Substitutions in a minibinder against an iron-containing alcohol dehydrogenase

The target, an iron-containing alcohol dehydrogenase sequence from Lactobacillales: MEHDYNGHFAHSFYYGVTVLPQGERHLHGEIVSYGVLIVLQLAKEYDELKEIRDFMISVGLPTSLEALEIESDEDLKTVLDKAFTLDHIQTSPFEINRQMVEDAIQEVEKLNQ

The starting binder, 63 residues long: MSETEEILEELIEKFFKSEGEDMDDVLIAVIRFARENGVSLDEAREAVKNIYEKARKLREKNQ

Here is the predicted structure of the unmutated complex.
Amino acid sequence: MEHDYNGHFAHSFYYGVTVLPQGERHLHGEIVSYGVLIVLQLAKEYDELKEIRDFMISVGLPTSLEALEIESDEDLKTVLDKAFTLDHIQTSPFEINRQMVEDAIQEVEKLNQ
Amino acid sequence: MSETEEILEELIEKFFKSEGEDMDDVLIAVIRFARENGVSLDEAREAVKNIYEKARKLREKNQ
Repeated sequence: MEHDYNGHFAHSFYYGVTVLPQGERHLHGEIVSYGVLIVLQLAKEYDELKEIRDFMISVGLPTSLEALEIESDEDLKTVLDKAFTLDHIQTSPFEINRQMVEDAIQEVEKLNQ
Repeated sequence: MSETEEILEELIEKFFKSEGEDMDDVLIAVIRFARENGVSLDEAREAVKNIYEKARKLREKNQ
């Protein structure tokens, strides 16, 4: 794959969400779709992020942490703690760290304001 | 149903059912597949909506 974005992190985010009890209430594609927005933000692919987000909204996929029932700092911490223990981060085409992901999530969440 | 539509629906179902390997950008793949095979974006949205709604109803039924 010649893509510059870290698609593997979308699955790391998914696995992190499944640690939460409320994670079981969401479909795989619901969670991974949000993870794709994080990845596109990290890759600075802003035009594609907008296109994907618009498509997600048009079909009813969740585009916010609130829609995924990740509503507290503690829940998000739990998700990211798990996500950063996974092998998927180590196979990424570029290095990412927790602060970069936290910043990217904040930027994605600003689109909901 | 054409073979193209059948393949699209299978891709969408794998996306919602946690099936399929290395599907990190499946949503992007659905949009690209539709464009490459003459499926309008509106038709792709409708297919995703229909399959997504079925998946949600099945989840609610099991609660």

The site on the target is largely helical. Ile52, Phe55 and Val59 form a hydrophobic patch, with Glu48 and Glu51 nearby. Next to it lie Leu61, Glu30 and the stretch from Glu24 to Gly29. The binder covers the patch with helices 2 and 3, and also contributes helix 1 and the loop after it.

All structures and binding effects here are computed, and none is measured experimentally. Each design adds substitutions to the reference, the best binder so far, which is initially the starting sequence.

Design 1. What does Phe16→Met/Arg45→Gln do to the binder? Prediction: it binds far more weakly. In the reference, Phe16 rests on target Leu61, while Arg45 lies across target Phe55 and Val59 and hydrogen-bonds to Ser58. Losing an aromatic ring or a long, charged side chain could matter, but the variant has no reliable pose to tell us which.

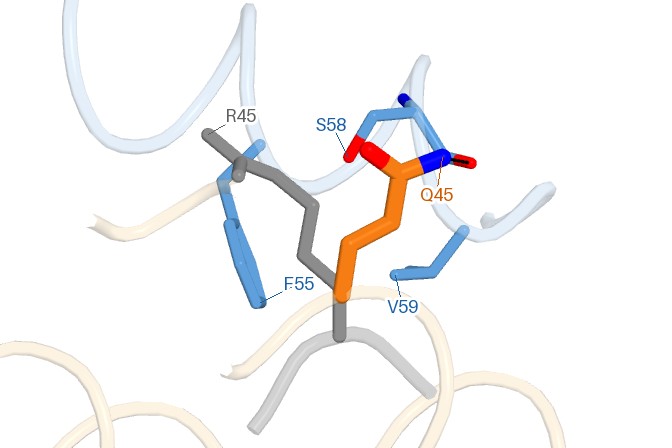
Arg45→Gln beside target Phe55, Ser58 and Val59, with the old side chain gray, the new one orange and target residues blue. Each close-up shows one of several predicted models, with close polar atoms joined by dashes; the text counts only contacts that most of the models share.

Design 2. How does Phe16→Tyr/Leu41→Phe compare? Prediction: affinity decreases sharply. Binder Phe16 and Leu41 meet hydrophobic partners, target Leu61 and Phe55 respectively. An added hydroxyl or a bulkier ring may fit poorly there, although the variant cannot be placed with confidence.

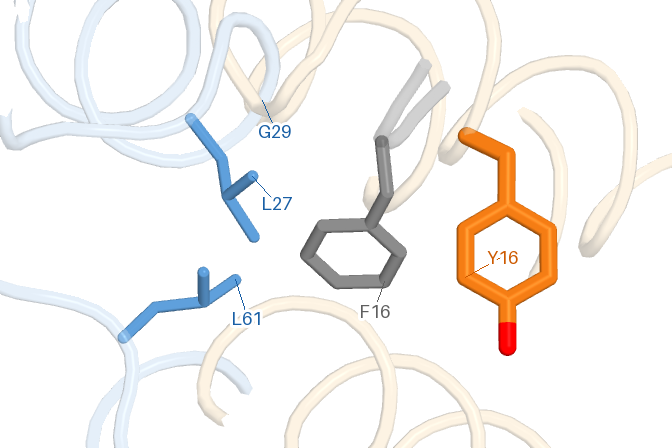
Phe16→Tyr near target Leu27, Gly29 and Leu61, with the variant laid onto the earlier design's pose.

Design 3. What about Ile28→Val/Tyr52→Phe, in helices 2 and 3? Prediction: the pair is strongly deleterious. Binder Ile28 touches target Val36 and Ile52. Binder Tyr52 nestles among target Leu27, Val59 and Leu61, hydrogen-bonding to Glu30 and the Gly60 backbone. Phenylalanine lacks the hydroxyl for those bonds, and valine shortens a hydrophobic contact. Either may contribute; the new pose is uncertain.

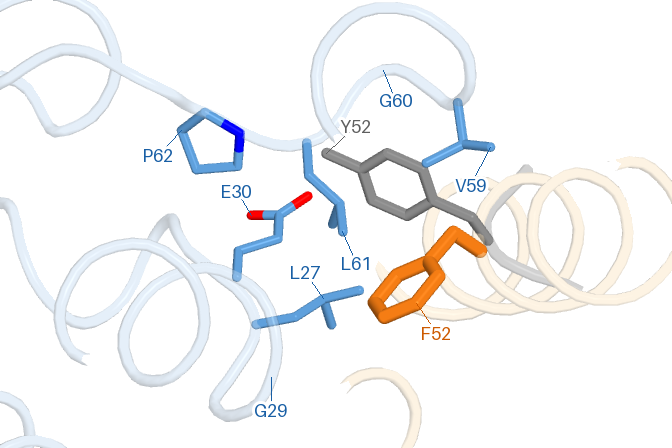
Tyr52→Phe among target Leu27, Glu30, Val59, Gly60 and Leu61.

Design 4. Where does Arg32→Asp/Tyr52→Leu leave us? Prediction: it binds more weakly, again without a dependable pose. Binder Arg32 forms a salt bridge with target Glu48, which aspartate would probably repel. Leucine at 52 supplies neither tyrosine's ring nor its hydroxyl.

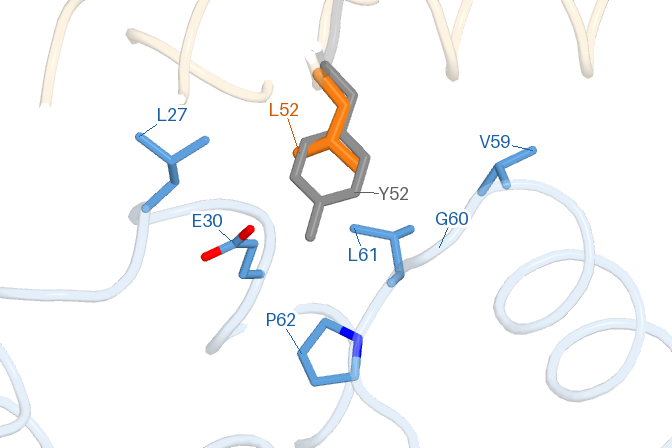
Tyr52→Leu beside target Leu27, Glu30, Gly60 and Leu61.

Design 5. What follows from Lys49→Met/Arg56→Ala, both in helix 3? Prediction: the design underperforms badly in silico. Binder Lys49 leans on target Val59, and Arg56 only grazes target Leu27 and Glu30. Two positive charges disappear opposite an acidic target, a possible cause, but these modest contacts explain little and no trustworthy pose emerges.

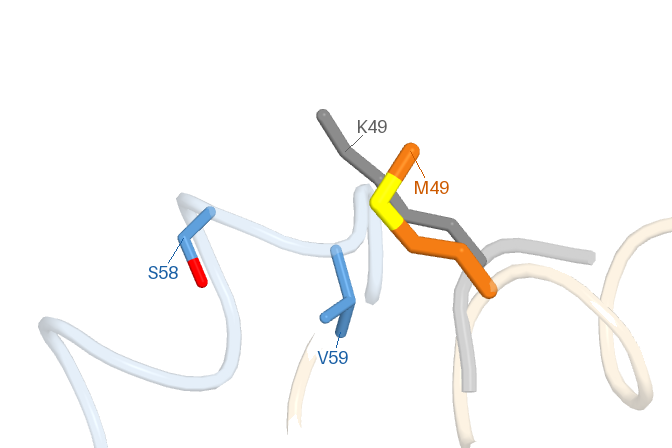
Lys49→Met next to target Ser58 and Val59.

Design 6. And Tyr52→Leu/Arg56→Gly? Prediction: affinity decreases. The binder again gives up Tyr52's hydrogen bonds to target Glu30 and Gly60, and glycine tends to destabilize a helix. With the binding geometry unresolved, we cannot separate the two effects.

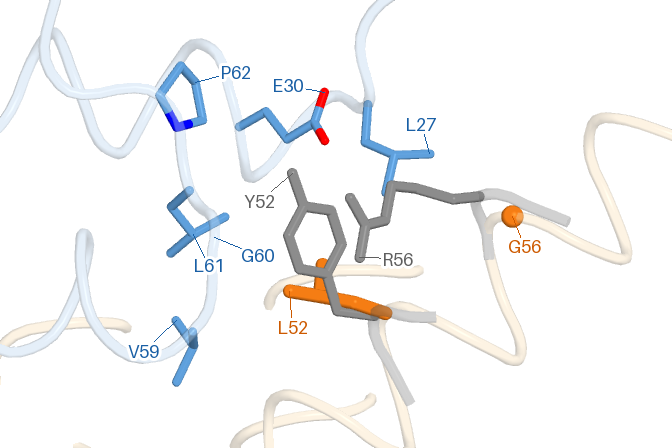
Tyr52→Leu/Arg56→Gly near target Leu27, Glu30, Gly60 and Leu61.

Design 7. How does the binder respond to Phe15→Val/Ala55→Ile? Prediction: it binds much more weakly. Binder Phe15 covers target Gly29 and makes a backbone hydrogen bond to His28, whereas Ala55 only brushes target Leu27. Valine may cover the glycine less well, and both new residues are β-branched, which helices disfavor. Lacking a credible pose, these remain guesses.

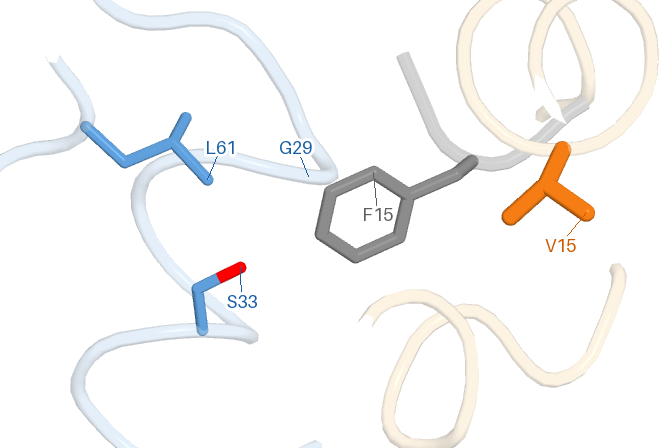
Phe15→Val facing target Gly29, Ser33 and Leu61.

Design 8. What is the effect of Val30→Ile/Arg45→Lys? Prediction: it binds far more tightly, and becomes the reference. Binder Lys45 keeps arginine's contacts with target Phe55 and Val59, and packs against Ser58 instead of hydrogen-bonding to it. Position 30 makes no lasting target contact with either residue, so isoleucine may act within the binder's fold. Elsewhere, binder Phe15 gains target Leu61, and Arg32 loses its salt bridge to Glu48. Neither substitution can be credited alone.

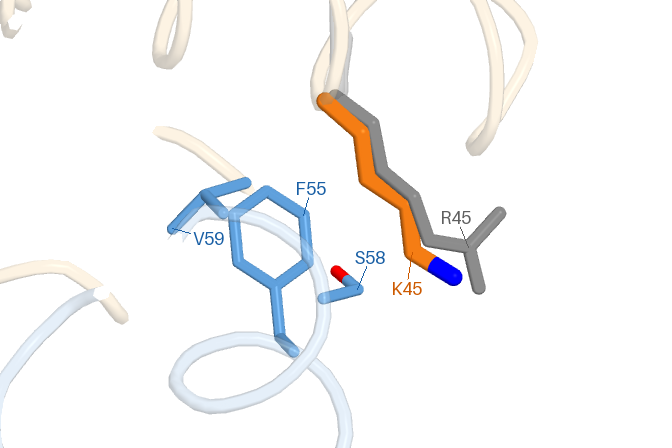
Arg45→Lys against target Phe55, Ser58 and Val59.

Design 9. What happens with Ala44→Val/Arg59→Ala, in helix 3? Prediction: affinity falls steeply. Binder Val44 touches target Phe55 just as alanine does. Arg59, however, hydrogen-bonds to the backbone of target Glu24 and His26 and lies on Leu27; Ala59 hardly reaches that leucine. Binder Phe16 loses it too. The missing hydrogen bonds are the likelier cause.

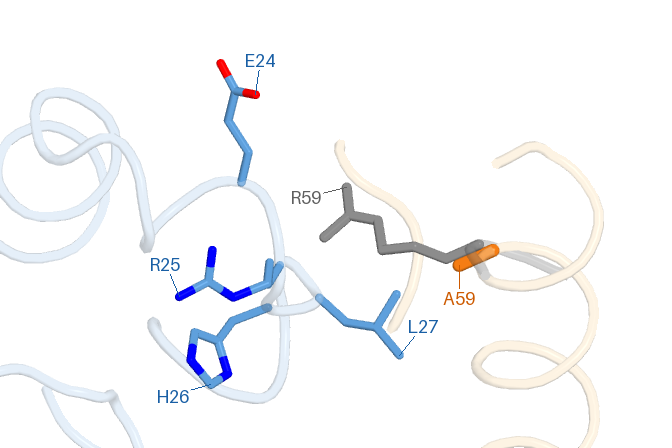
Arg59→Ala opposite target Glu24, Arg25, His26 and Leu27.

Design 10. How does Leu27→Ile/Ile31→Val fare in the binder's helix 2? Prediction: it is highly deleterious. Both positions keep target Phe55 and add Ile52, and Ile27 also reaches Val36. Binder Ile28 gains target Leu40, while Arg59 trades a backbone bond to Glu24 for one to Arg25. These contacts do not explain the loss: touching more residues need not mean fitting better.

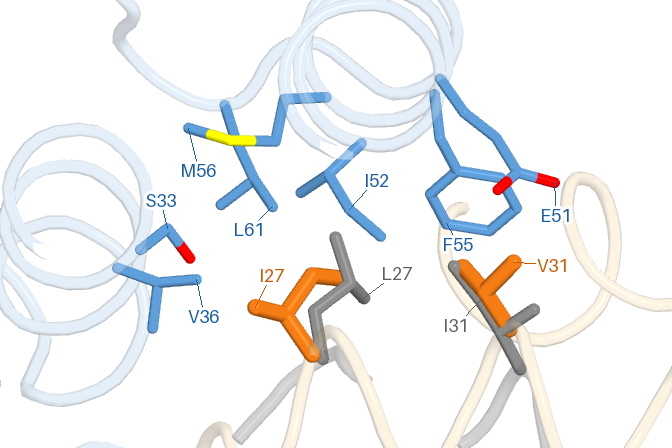
Leu27→Ile/Ile31→Val by target Val36, Ile52 and Phe55.

Design 11. What do we expect of Glu3→Leu/Val26→Asp, in helix 1 and the following loop? Prediction: affinity increases, and both substitutions join the reference. Position 3 has no steady target contact before or after. Binder Asp26 touches target Val36, as valine does, and Ile28 gains target Tyr5. Aspartate just ahead of a helix can cap it, so it may steady helix 2, but the contacts alone do not settle the cause.

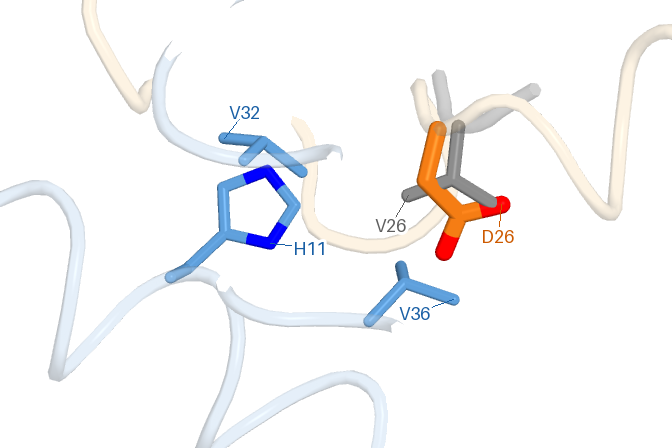
Val26→Asp near target His11, Val32 and Val36.

Design 12. What does Phe16→Leu/Lys49→Arg change? Prediction: the pair is neutral, so the reference stands. Binder Leu16 gives up packing on target Leu27 and Leu61, but keeps a backbone hydrogen bond to His28 and adds one to Gly29. Arg49 retains target Val59 and bonds to the Ser58 backbone. New hydrogen bonds may offset the lost packing.

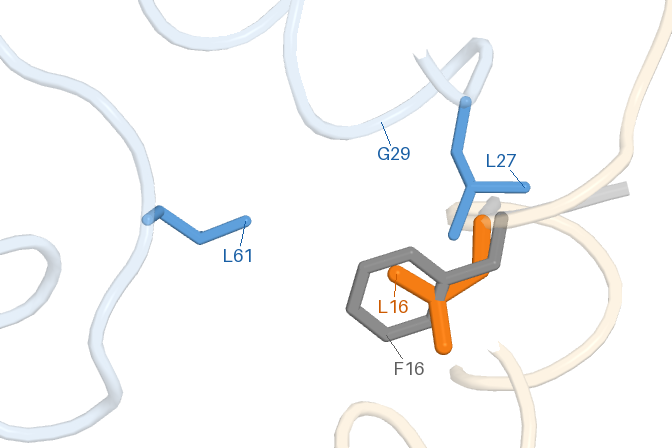
Phe16→Leu beside target Leu27, Gly29 and Leu61.

Design 13. What about Leu27→Val/Glu60→Ala in the binder? Prediction: affinity is about the same. Val27 keeps target Phe55 and adds Val36, while position 60 stays off the interface. Binder Phe16 loses its bond to target His28, and Ala44 its contact with Phe55. Since valine appears tolerated, β-branching at 27 alone is unlikely to explain design 10.

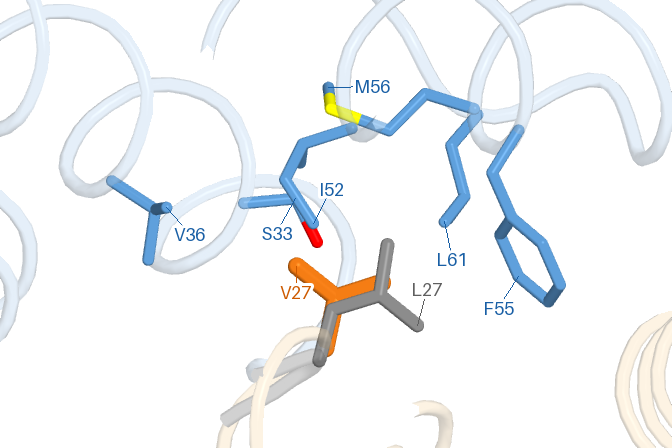
Leu27→Val among target Val36, Ile52 and Phe55.

Design 14. And when the binder carries Leu27→Val/Lys49→Arg? Prediction: it performs on a par with the reference in silico. Val27 again meets target Val36 and Phe55, and Arg49 again holds Val59 and bonds to the Ser58 backbone. Binder Ile28 and Ala44 lose target Tyr5 and Phe55, respectively. Both substitutions preserve the side chain's character, which may be enough here.

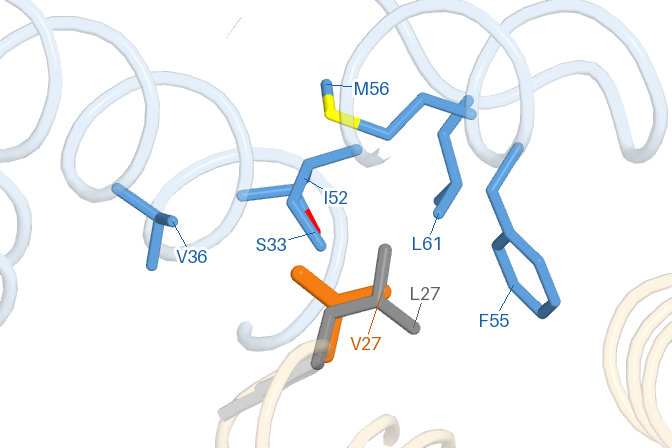
Leu27→Val with target Val36, Phe55 and Met56.

Design 15. What results from Arg32→Ile/Arg59→Lys? Prediction: affinity barely moves. Binder position 32 exchanges a hydrogen bond to the target Glu2 backbone for contact with Met1. Lys59 still lies along target Arg25, His26 and Leu27, bonding to the backbone of Glu24 instead of Arg25 and His26. A long, positive hydrogen-bond donor seems sufficient at 59.

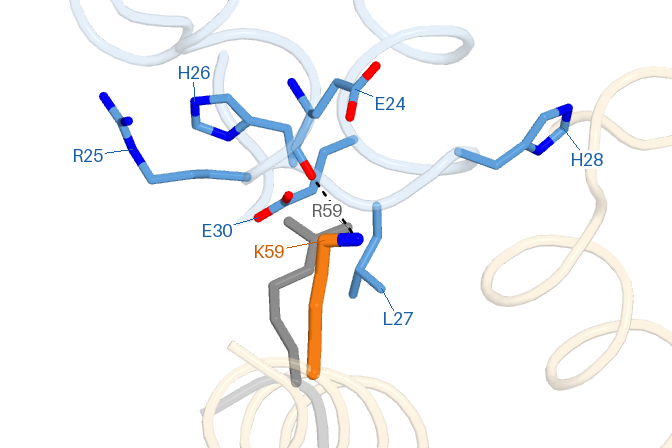
Arg59→Lys along target Glu24, Arg25, His26 and Leu27.

Design 16. How does Tyr52→Leu/Arg59→Ala compare with the reference? Prediction: it binds far more weakly. Binder Leu52 touches target Glu30 and Leu61 but loses Leu27 and both of tyrosine's hydrogen bonds. Ala59 forfeits the bonds to the target Arg25 and His26 backbone. Binder Phe15 also leaves target Leu61, and a new salt bridge from binder Arg56 to Glu30 apparently cannot compensate.

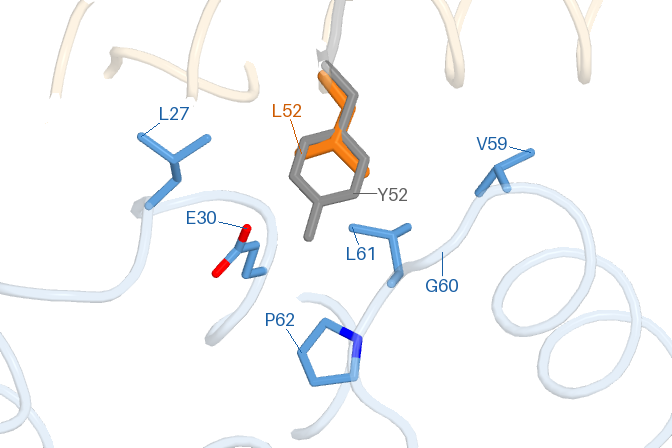
Tyr52→Leu amid target Leu27, Glu30, Gly60 and Leu61.

Design 17. What of Tyr52→Leu/Arg59→Glu? Prediction: it underperforms by a wide margin in silico. Binder Leu52 retains only target Leu61, and Glu59 only target Leu27, although the Arg56 salt bridge reappears. Glutamate has some reach but cannot donate hydrogen bonds to backbone carbonyls, and its charge probably suits the neighborhood of target Glu24 and Glu30 poorly.

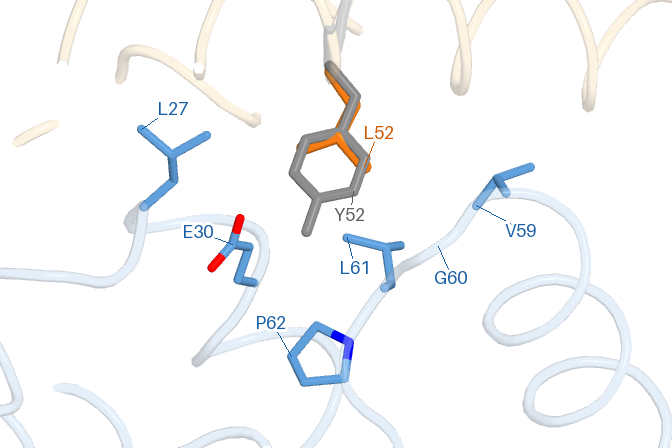
Tyr52→Leu near target Glu30, Val59 and Leu61.

Design 18. What does Ala44→Val/Ala55→Trp do in helix 3? Prediction: it is neutral. Binder Val44 keeps target Phe55, Trp55 turns alanine's glancing touch on target Leu27 into packing, and Ile28 loses target Tyr5. There seems to be room for bulk here, with no net reward. Valine's tolerance at 44 also points toward Arg59→Ala as the cause in design 9.

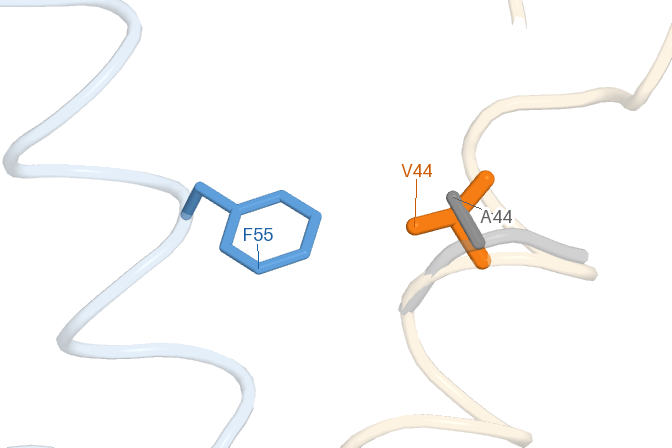
Ala44→Val against target Phe55.

The best binder overall is design 11, carrying Glu3→Leu/Val26→Asp/Val30→Ile/Arg45→Lys. It is predicted to bind far more tightly than the starting design, and its interface is modelled with confidence.

Its sequence: MSLTEEILEELIEKFFKSEGEDMDDDLIAIIRFARENGVSLDEAKEAVKNIYEKARKLREKNQ

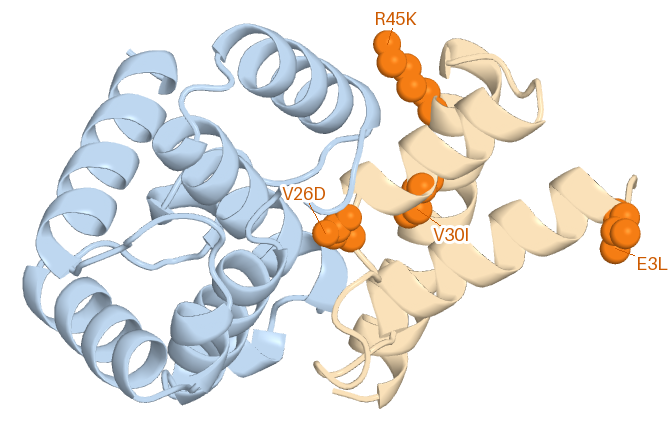
The final complex, with the target pale blue, the binder pale orange and side chains that differ from the start as orange spheres.

What does this target want from a binder? The predictions favor hydrophobic cover for target Phe55 and Val59, supplied by binder Leu27, Ile31, Leu41, Ala44 and Val48 and the aliphatic stems of Lys45 and Lys49. Valine is tolerated at 27 and 44, and arginine at 49. Binder Phe15 and Phe16 cover target Leu61 and bond through their backbones to the His28 and Gly29 stretch, with leucine acceptable at 16 alongside Arg49.

On the polar side, they favor tyrosine at binder position 52, whose hydroxyl can reach target Glu30 and Gly60, and arginine or lysine at 59 to engage the target backbone from Glu24 to His26. Binder Arg35 pairs with target Glu51, though it is never varied. Ile30 with Lys45, and Leu3 with Asp26, are favored as pairs.

The predictions argue against replacing Tyr52 with phenylalanine or leucine, placing alanine or glutamate at 59, and combining Ile27 with Val31. Every design here changes two residues at once, so advice about any single position remains an inference.